Client: The target is a YOU2 family C2C2 zinc finger protein from Sarcocystidae.
Target sequence: MAFGSDSPSGRYASLEEGARSFQKKFEDMISTLTKKTLPIQRKAFECCVSCFDLHKDDHVKIGDCMTKCHQPGEAIMRSLQTETEVLQSKLEACQKTCYTRFAQPDKSADSAKFEAEREKCFTQCFAEVEPFLSEVAHRVTRRIDEASP
Starting binder sequence: MSLEAARRRLAKLRAKLKKALKDDSDDGEDDDDTMQKIMMLLMQIMKMTVAIFFLFLIGSDDDDDDD

Backbone model:
Amino acid sequence: MAFGSDSPSGRYASLEEGARSFQKKFEDMISTLTKKTLPIQRKAFECCVSCFDLHKDDHVKIGDCMTKCHQPGEAIMRSLQTETEVLQSKLEACQKTCYTRFAQPDKSADSAKFEAEREKCFTQCFAEVEPFLSEVAHRVTRRIDEASP
Amino acid sequence: MSLEAARRRLAKLRAKLKKALKDDSDDGEDDDDTMQKIMMLLMQIMKMTVAIFFLFLIGSDDDDDDD
């Protein structure tokens, strides 16, 4: 029995299951990416320490130097921010479709069936966006690897 | 915002989402309000999780001004 495992086909039994699965996968992705940035982070601080040795008491040059030290990490952060905004837009677009489709109950339909179909629509949005989450993880991981010492 | 403040806010958002998911069958509101609340909380959780990533990576994100 493959309980609680990934749902590659995107079949969630409930809104709660879909939302919790998406939340956990997103948070796990960020945690994994954070761990992968540790060498980049260490190198950035080593670079900052060197700025003080190079420029002594020139605080303007030290500040400019340290800003450059952080540029590789900042590029990774911007990439993740952009990818996350696309994820949110995809999820929002799918859910806006569900809001529109189920804006008014069909009077000929059973009320319980109407609510079940509406919940299913929103639930399926999580399954639809989930493969893009894997792609984000892959792309950002590649950028971290390219920036690593 | 500090890393500790961001982590505290994320914990509050997680708790709110957990409650909203448990209440989705018997909230006193329509399902639209419950689903909108769930989506809003998820979006906020995603944003805060990324903000924590920024704060951790460079020590001070200065995204700042949400107040």
Structures and effects alike are computed here: each effect reflects an interface score from a structure prediction model, and no experiment has confirmed any of it. The first mutant carries four swaps in the binder: leucine 21 to isoleucine in helix 1, aspartate 24 to methionine in the loop, and valine 50 to histidine and phenylalanine 54 to tryptophan in helix 2. What happens?

Consultant: Predicted affinity falls sharply, so the parent sequence stays as it is. Val50 sits against the target's Phe26 and Thr84; His50 loses both and touches the target's Leu80 and Gln81 instead. Trp54 keeps the target's Met77 but gives up Gln81. Ile21 still meets the target's Glu16, and Met24 gains its Leu15. Elsewhere, the binder's Gln36 lets go of the target's Tyr99. A polar histidine probably suits the greasy surface near Phe26 poorly, though four swaps together can't show which one does the damage.

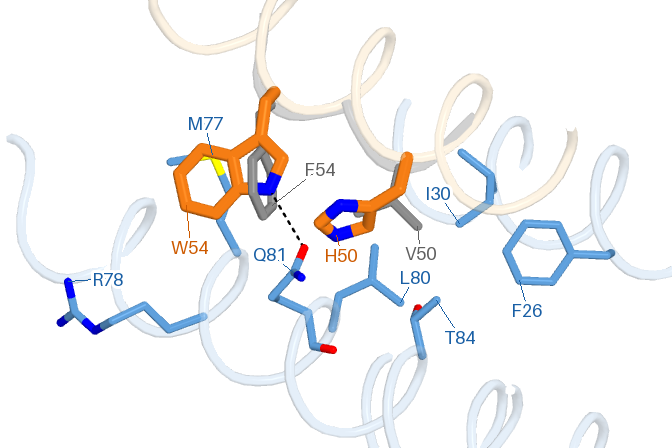
The binder's new side chains (orange) at phenylalanine 54 to tryptophan and valine 50 to histidine over the old ones (gray), with target residues including Phe26, Met77, Leu80 and Thr84 in blue. Each close-up shows one of several predicted models, with close polar atoms joined by dashes; the description keeps to bonds found in a majority of the models.

Client: Next, lysine 18 to glutamate in helix 1, with isoleucine 58 to methionine near the end of helix 2?

Consultant: Here predicted affinity rises, and both swaps enter the parent sequence. Lys18 lies near the target's Arg20 with little real contact, whereas Glu18 forms a salt bridge with it. Ile58 touches only the target's Met77; Met58 also reaches His70 and Glu74. Replacing a positive charge with a negative one beside an arginine is a likely help, but the longer reach at 58 may matter as much.

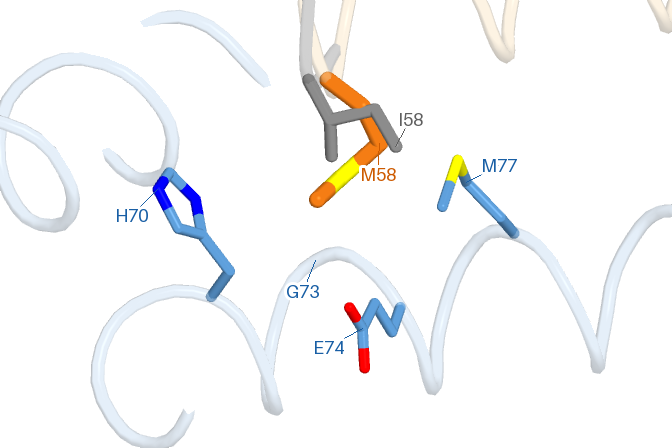
Isoleucine 58 to methionine in the binder, with the target's His70, Gly73, Glu74 and Met77.

Client: What about two neighbors in helix 2: phenylalanine 53 to asparagine and phenylalanine 54 to glutamine?

Consultant: That mutant loses predicted affinity, and neither swap is kept. Phe53 is buried among the target's Ile30, Leu33, Thr34, Thr37, Met77 and Leu80. Asn53 holds on to Ile30, Thr34 and Met77 and adds a hydrogen bond to Thr34, but the other three contacts go. Gln54 still touches the target's Met77, just as Phe54 does. One hydrogen bond probably doesn't repay the lost greasy contact at 53.

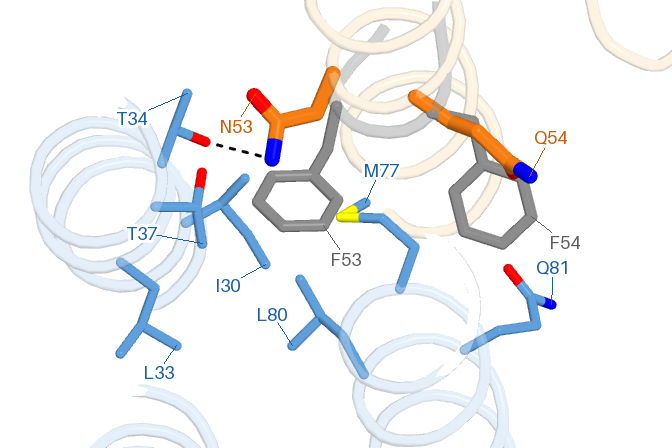
Phenylalanine 53 to asparagine and phenylalanine 54 to glutamine in the binder, with target residues including Ile30, Leu33, Thr34, Met77 and Leu80.

Client: Now four swaps in the first half of helix 2: aspartate 31 to arginine, aspartate 32 to glutamate, glutamine 36 to aspartate and methionine 39 to phenylalanine?

Consultant: Together they raise predicted affinity, and all four are carried forward. Asp31 has no steady partner on the target; Arg31 makes salt bridges with the target's Glu16 and Glu119. Glu32 keeps the salt bridge to the target's Arg118 that Asp32 already has. Asp36 hydrogen-bonds to the target's Gln95 as well as Tyr99. Phe39 stays on Gln95, trading the target's Phe126 for Leu91 and Glu92. The new opposite-charge pairs at 31 are a plausible source of the gain, though nothing isolates them.

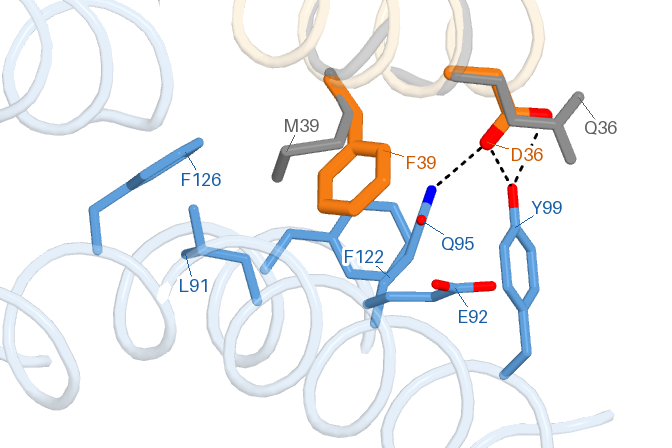
Methionine 39 to phenylalanine and glutamine 36 to aspartate in the binder, with target residues including Leu91, Gln95, Tyr99 and Phe126.

Client: Arginine 14 to lysine in helix 1, with phenylalanine 54 to histidine in helix 2?

Consultant: Predicted affinity barely moves, so the parent sequence is unchanged. Lys14 keeps the salt bridge with the target's Glu27, and His54 still rests on the target's Met77. Both positions hold their main contact, which fits the flat result.

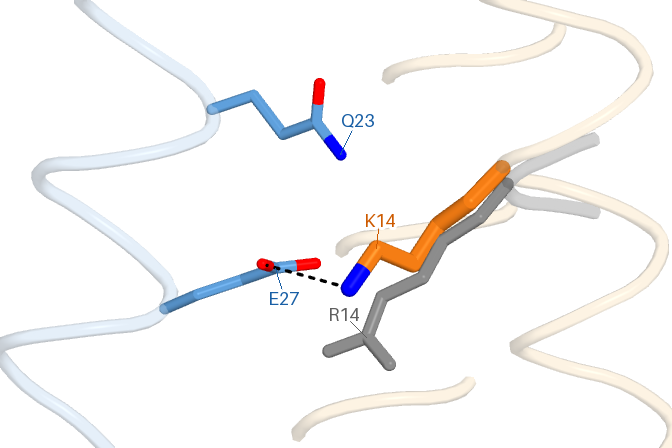
Arginine 14 to lysine in the binder, with the target's Gln23 and Glu27.

Client: And histidine 54 again, this time with leucine 17 to phenylalanine in helix 1 and methionine 35 to isoleucine in helix 2?

Consultant: This time predicted affinity rises, and the parent sequence takes on all three. Leu17 touches the target's Gln23; Phe17 adds Ala19. Ile35 keeps the target's Leu15 and Phe122 while dropping Glu119. His54 stays on Met77 as before. Nearby, the binder's Ile45 now meets the target's Gln23 and Glu27. Since His54 came with no gain in the previous mutant, Phe17 or Ile35 seems the likelier contributor, but the two aren't separated.

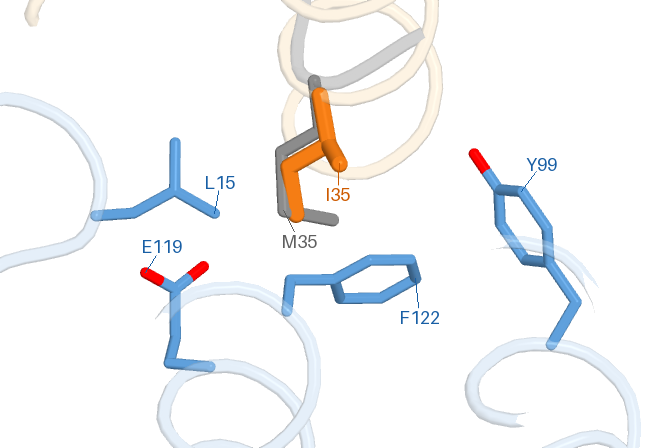
Methionine 35 to isoleucine in the binder, with the target's Leu15, Tyr99, Glu119 and Phe122.

Client: Does the loop offer anything? Take aspartate 24 to leucine and serine 25 to arginine, plus arginine 14 to lysine.

Consultant: No real change in predicted affinity, and none of the three is adopted. Leu24 finds the target's Leu15, where Asp24 has no steady contact. Arg25 forms a salt bridge with the target's Glu16 but also sits near its Arg20, a like charge. Lys14 keeps its bridge to the target's Glu27. The attraction and repulsion around Arg25 may largely cancel.

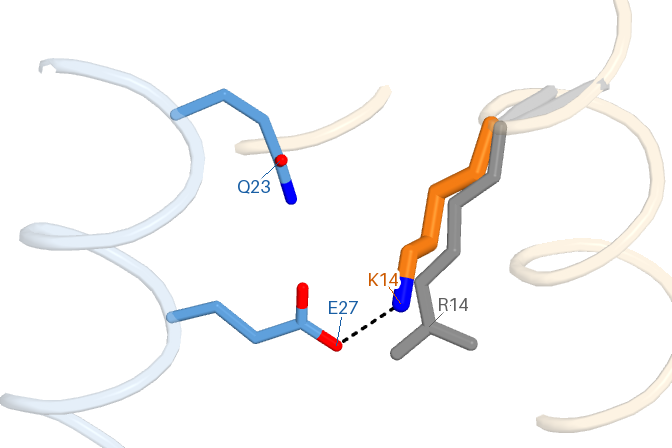
Arginine 14 to lysine in the binder, with the target's Gln23 and Glu27.

Client: Then three in helix 2: arginine 31 to leucine, isoleucine 35 to arginine and isoleucine 45 to tyrosine?

Consultant: Predicted affinity drops, and the parent sequence stands. Leu31 has no steady partner, so the salt bridges to the target's Glu16 and Glu119 vanish. Arg35 picks up a bridge to Glu119 but comes close to the target's Arg118. Tyr45 hydrogen-bonds to the target's Gln23 and Glu27, yet packs only on Gln23. Removing the charge at 31 while placing a positive one near Arg118 is a reasonable explanation, if an unproven one.

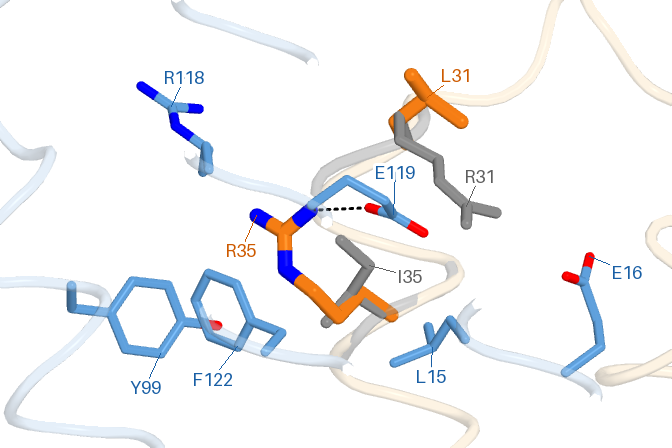
Isoleucine 35 to arginine and arginine 31 to leucine in the binder, with target residues including Leu15, Glu16, Arg118 and Glu119.

Client: Further along helix 2, valine 50 to glutamine, phenylalanine 53 to tyrosine and methionine 58 to glycine?

Consultant: A steep fall in predicted affinity, with nothing kept. The model no longer places this binder with confidence, so new contacts can't be read. What is at stake is clear from the parent sequence: Val50 against the target's Phe26, Gln81 and Thr84; Phe53 among Ile30, Leu33, Thr34, Thr37, Ile76, Met77 and Leu80; Met58 on His70, Glu74 and Met77. Adding polar groups at 50 and 53 and removing the side chain at 58 probably weakens that greasy stretch, in shares that can't be assigned.

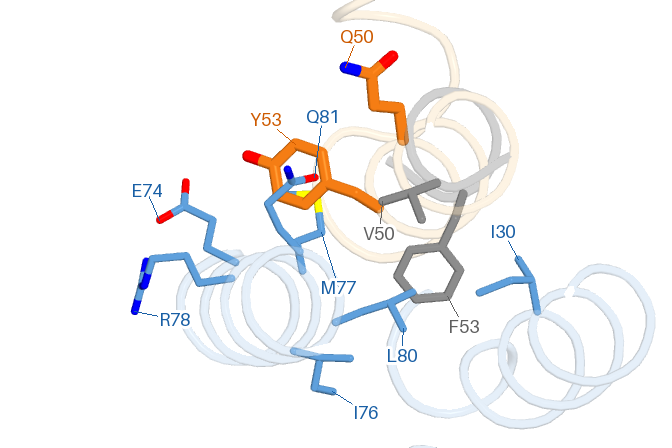
Phenylalanine 53 to tyrosine and valine 50 to glutamine, laid onto the earlier design's pose, with target residues including Ile30, Ile76, Met77 and Leu80.

Client: A broader mix: phenylalanine 17 to alanine and leucine 21 to methionine in helix 1, phenylalanine 56 to isoleucine and methionine 58 to glutamine in helix 2?

Consultant: Predicted affinity stays about level, and the parent sequence is retained. The contacts alone would suggest a loss. Ala17 hardly reaches the target's Gln23, Ile56 keeps Thr34 but not Leu38 or Gln41, Gln58 keeps only Met77, and the binder's Glu18 loses its bridge to the target's Arg20. On the other side, Met21 regains the target's Ala19, and its backbone hydrogen-bonds to Arg20. Whether that makes up the difference, the contacts don't settle.

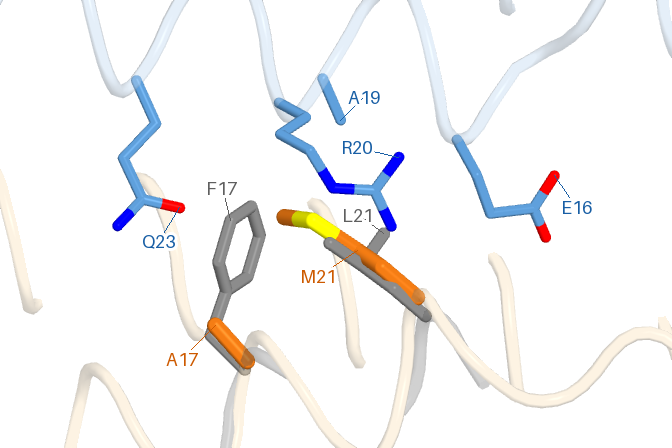
Leucine 21 to methionine and phenylalanine 17 to alanine in the binder, with the target's Glu16, Ala19, Arg20 and Gln23.

Client: Arginine 14 to threonine, lysine 47 to arginine and phenylalanine 56 to alanine?

Consultant: Again predicted affinity holds roughly steady; the swaps are set aside. Thr14 loses the salt bridge to the target's Glu27, and Arg47 touches Gln88 only weakly. Ala56 gives up its packing on the target's Thr34, Leu38 and Gln41, though its backbone hydrogen-bonds to Gln41. These positions look like minor contributors, perhaps because the rest of the interface carries most of the hold.

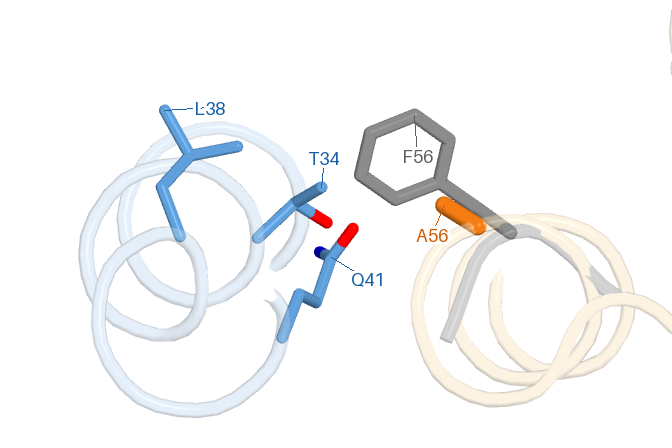
Phenylalanine 56 to alanine in the binder, with the target's Thr34, Leu38 and Gln41.

Client: Arginine 14 to lysine with serine 25 to arginine, leaving Asp24 alone?

Consultant: Hardly any shift in predicted affinity, and no update. Lys14 preserves the salt bridge to the target's Glu27. Arg25 finds no steady partner this time, so its bridge to Glu16 in the earlier mutant isn't dependable. One positive charge for another at 14 plausibly leaves things as they were.

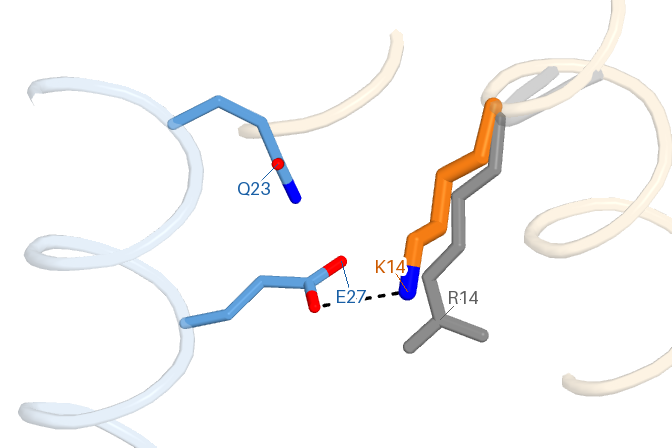
Arginine 14 to lysine in the binder, with the target's Gln23 and Glu27.

Client: Three along helix 2: aspartate 36 to isoleucine, methionine 46 to lysine and phenylalanine 53 to asparagine?

Consultant: Predicted affinity collapses, and the parent sequence remains. Once more the binder has no trustworthy placement, so only the old contacts can be discussed. Asp36 hydrogen-bonds to the target's Gln95 and Tyr99, Met46 packs against Phe22, Phe26, Thr84 and Gln88, and Phe53 fills its large greasy site. A charged lysine beside two phenylalanines and a polar asparagine at 53 are both likely liabilities.

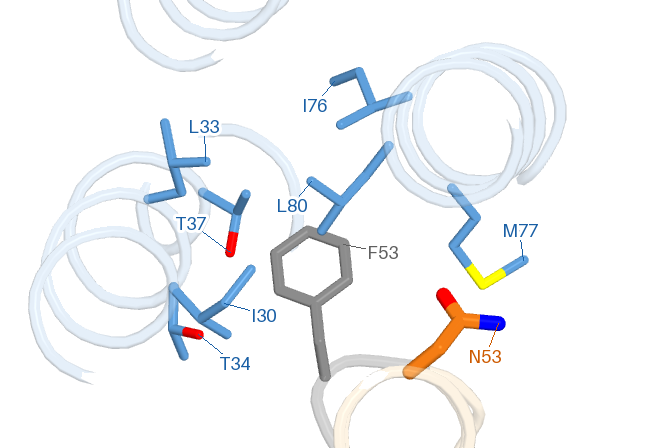
Phenylalanine 53 to asparagine, laid onto the earlier design's pose, with target residues including Ile30, Leu33, Thr37, Met77 and Leu80.

Client: Methionine 43 to lysine, methionine 46 to phenylalanine, leucine 57 to serine and methionine 58 to glutamate?

Consultant: Predicted affinity falls a long way, so none is carried over. Lys43 gains a salt bridge with the target's Glu92 but loses Gln88 and Leu91. Phe46 trades the target's Thr84 for Leu91. Ser57 keeps only Met77, losing Thr37, Gln41 and Gly73, and Glu58 sits near the target's Glu74, a like charge. Lost greasy contact and that repulsion probably outweigh the new bridge.

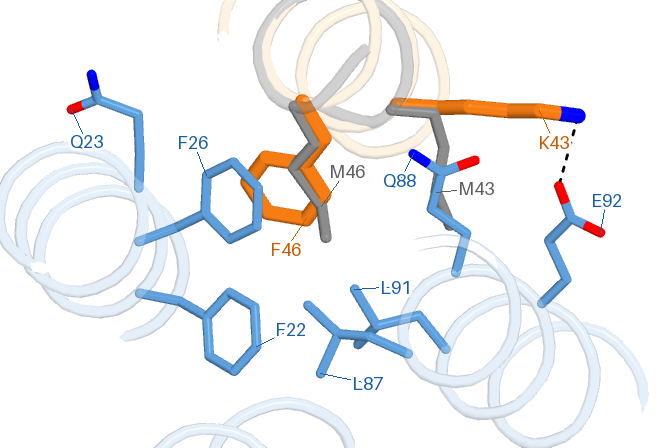
Methionine 46 to phenylalanine and methionine 43 to lysine in the binder, with target residues including Phe22, Phe26, Gln88, Leu91 and Glu92.

Client: Arginine 14 to lysine and lysine 16 to glutamine in helix 1, with threonine 49 to glutamate in helix 2?

Consultant: Predicted affinity is essentially unaltered, and the parent sequence continues. Lys14 keeps its bridge to the target's Glu27, and residue 16 has no steady contact before or after. Glu49 hydrogen-bonds to the target's Gln23 but loses Ile30 and lies close to Glu27. The new bond and the like-charge clash may offset each other.

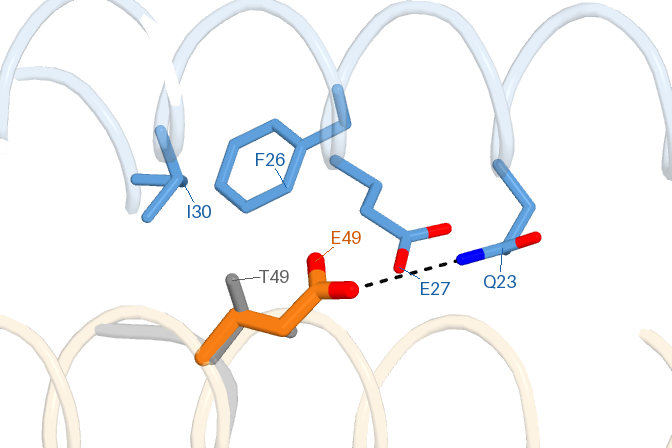
Threonine 49 to glutamate in the binder, with the target's Gln23, Phe26, Glu27 and Ile30.

Client: Aspartate 36 to asparagine with leucine 42 to tyrosine, both in helix 2?

Consultant: Predicted affinity plunges, and neither swap is accepted. Asn36 keeps the hydrogen bond to the target's Gln95 but loses Tyr99. Tyr42 stays on Phe22 and Gln23, exchanging the target's Phe126 for Leu91. Around them, the binder's Glu32 loses its bridge to the target's Arg118, and Ile45 loses Gln23 and Glu27. A bulkier, more polar side chain at 42 may disturb its neighbors, though the contacts don't fully account for so large a fall.

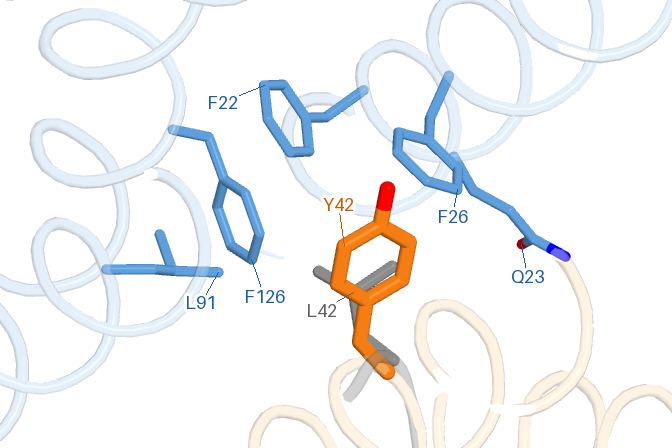
Leucine 42 to tyrosine in the binder, with the target's Phe22, Gln23, Phe26, Leu91 and Phe126.

Client: Which sequence comes out ahead overall?

Consultant: The mutant that brought in Phe17, Ile35 and His54, on top of Glu18, Met58, Arg31, Glu32, Asp36 and Phe39. Its predicted affinity is far above the starting sequence's.
Final binder sequence: MSLEAARRRLAKLRAKFEKALKDDSDDGEDREDTIDKIFMLLMQIMKMTVAIFHLFLMGSDDDDDDD

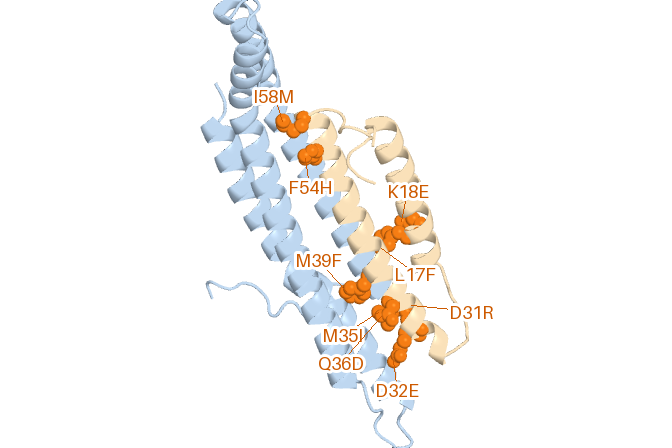
The whole final complex, target pale blue and binder pale orange, with the side chains that differ from the start as orange spheres.

Client: So what does this target want from a binder?

Consultant: The predictions favor a greasy face on helix 2. Phe53 is the clearest case: asparagine twice and tyrosine once all accompany falls, always alongside other swaps. Val50 shows the same pattern with histidine and glutamine. Leu42, Met46 and Leu57 also look best left greasy and close to their present size, on thinner evidence. At 58, methionine arrives with a gain and glutamine is tolerated in a mixed mutant, while glycine and glutamate appear only in steep falls.

Around that face, the predictions favor charges that answer the target's own: Arg31 toward Glu16 and Glu119, Glu32 toward Arg118, and Asp36 hydrogen-bonding to Gln95 and Tyr99. Glu18 suits Arg20, though losing that bridge once cost nothing visible. Ile35 is favored over arginine, again only in combination.

Positions 14, 54 and 56 seem forgiving, as does 17, where alanine passes in a mixed mutant. Loop swaps at 24 and 25 bring no predicted gain. What to avoid is polar or charged side chains in the greasy center, and like charges facing the target's Glu74 or Arg118.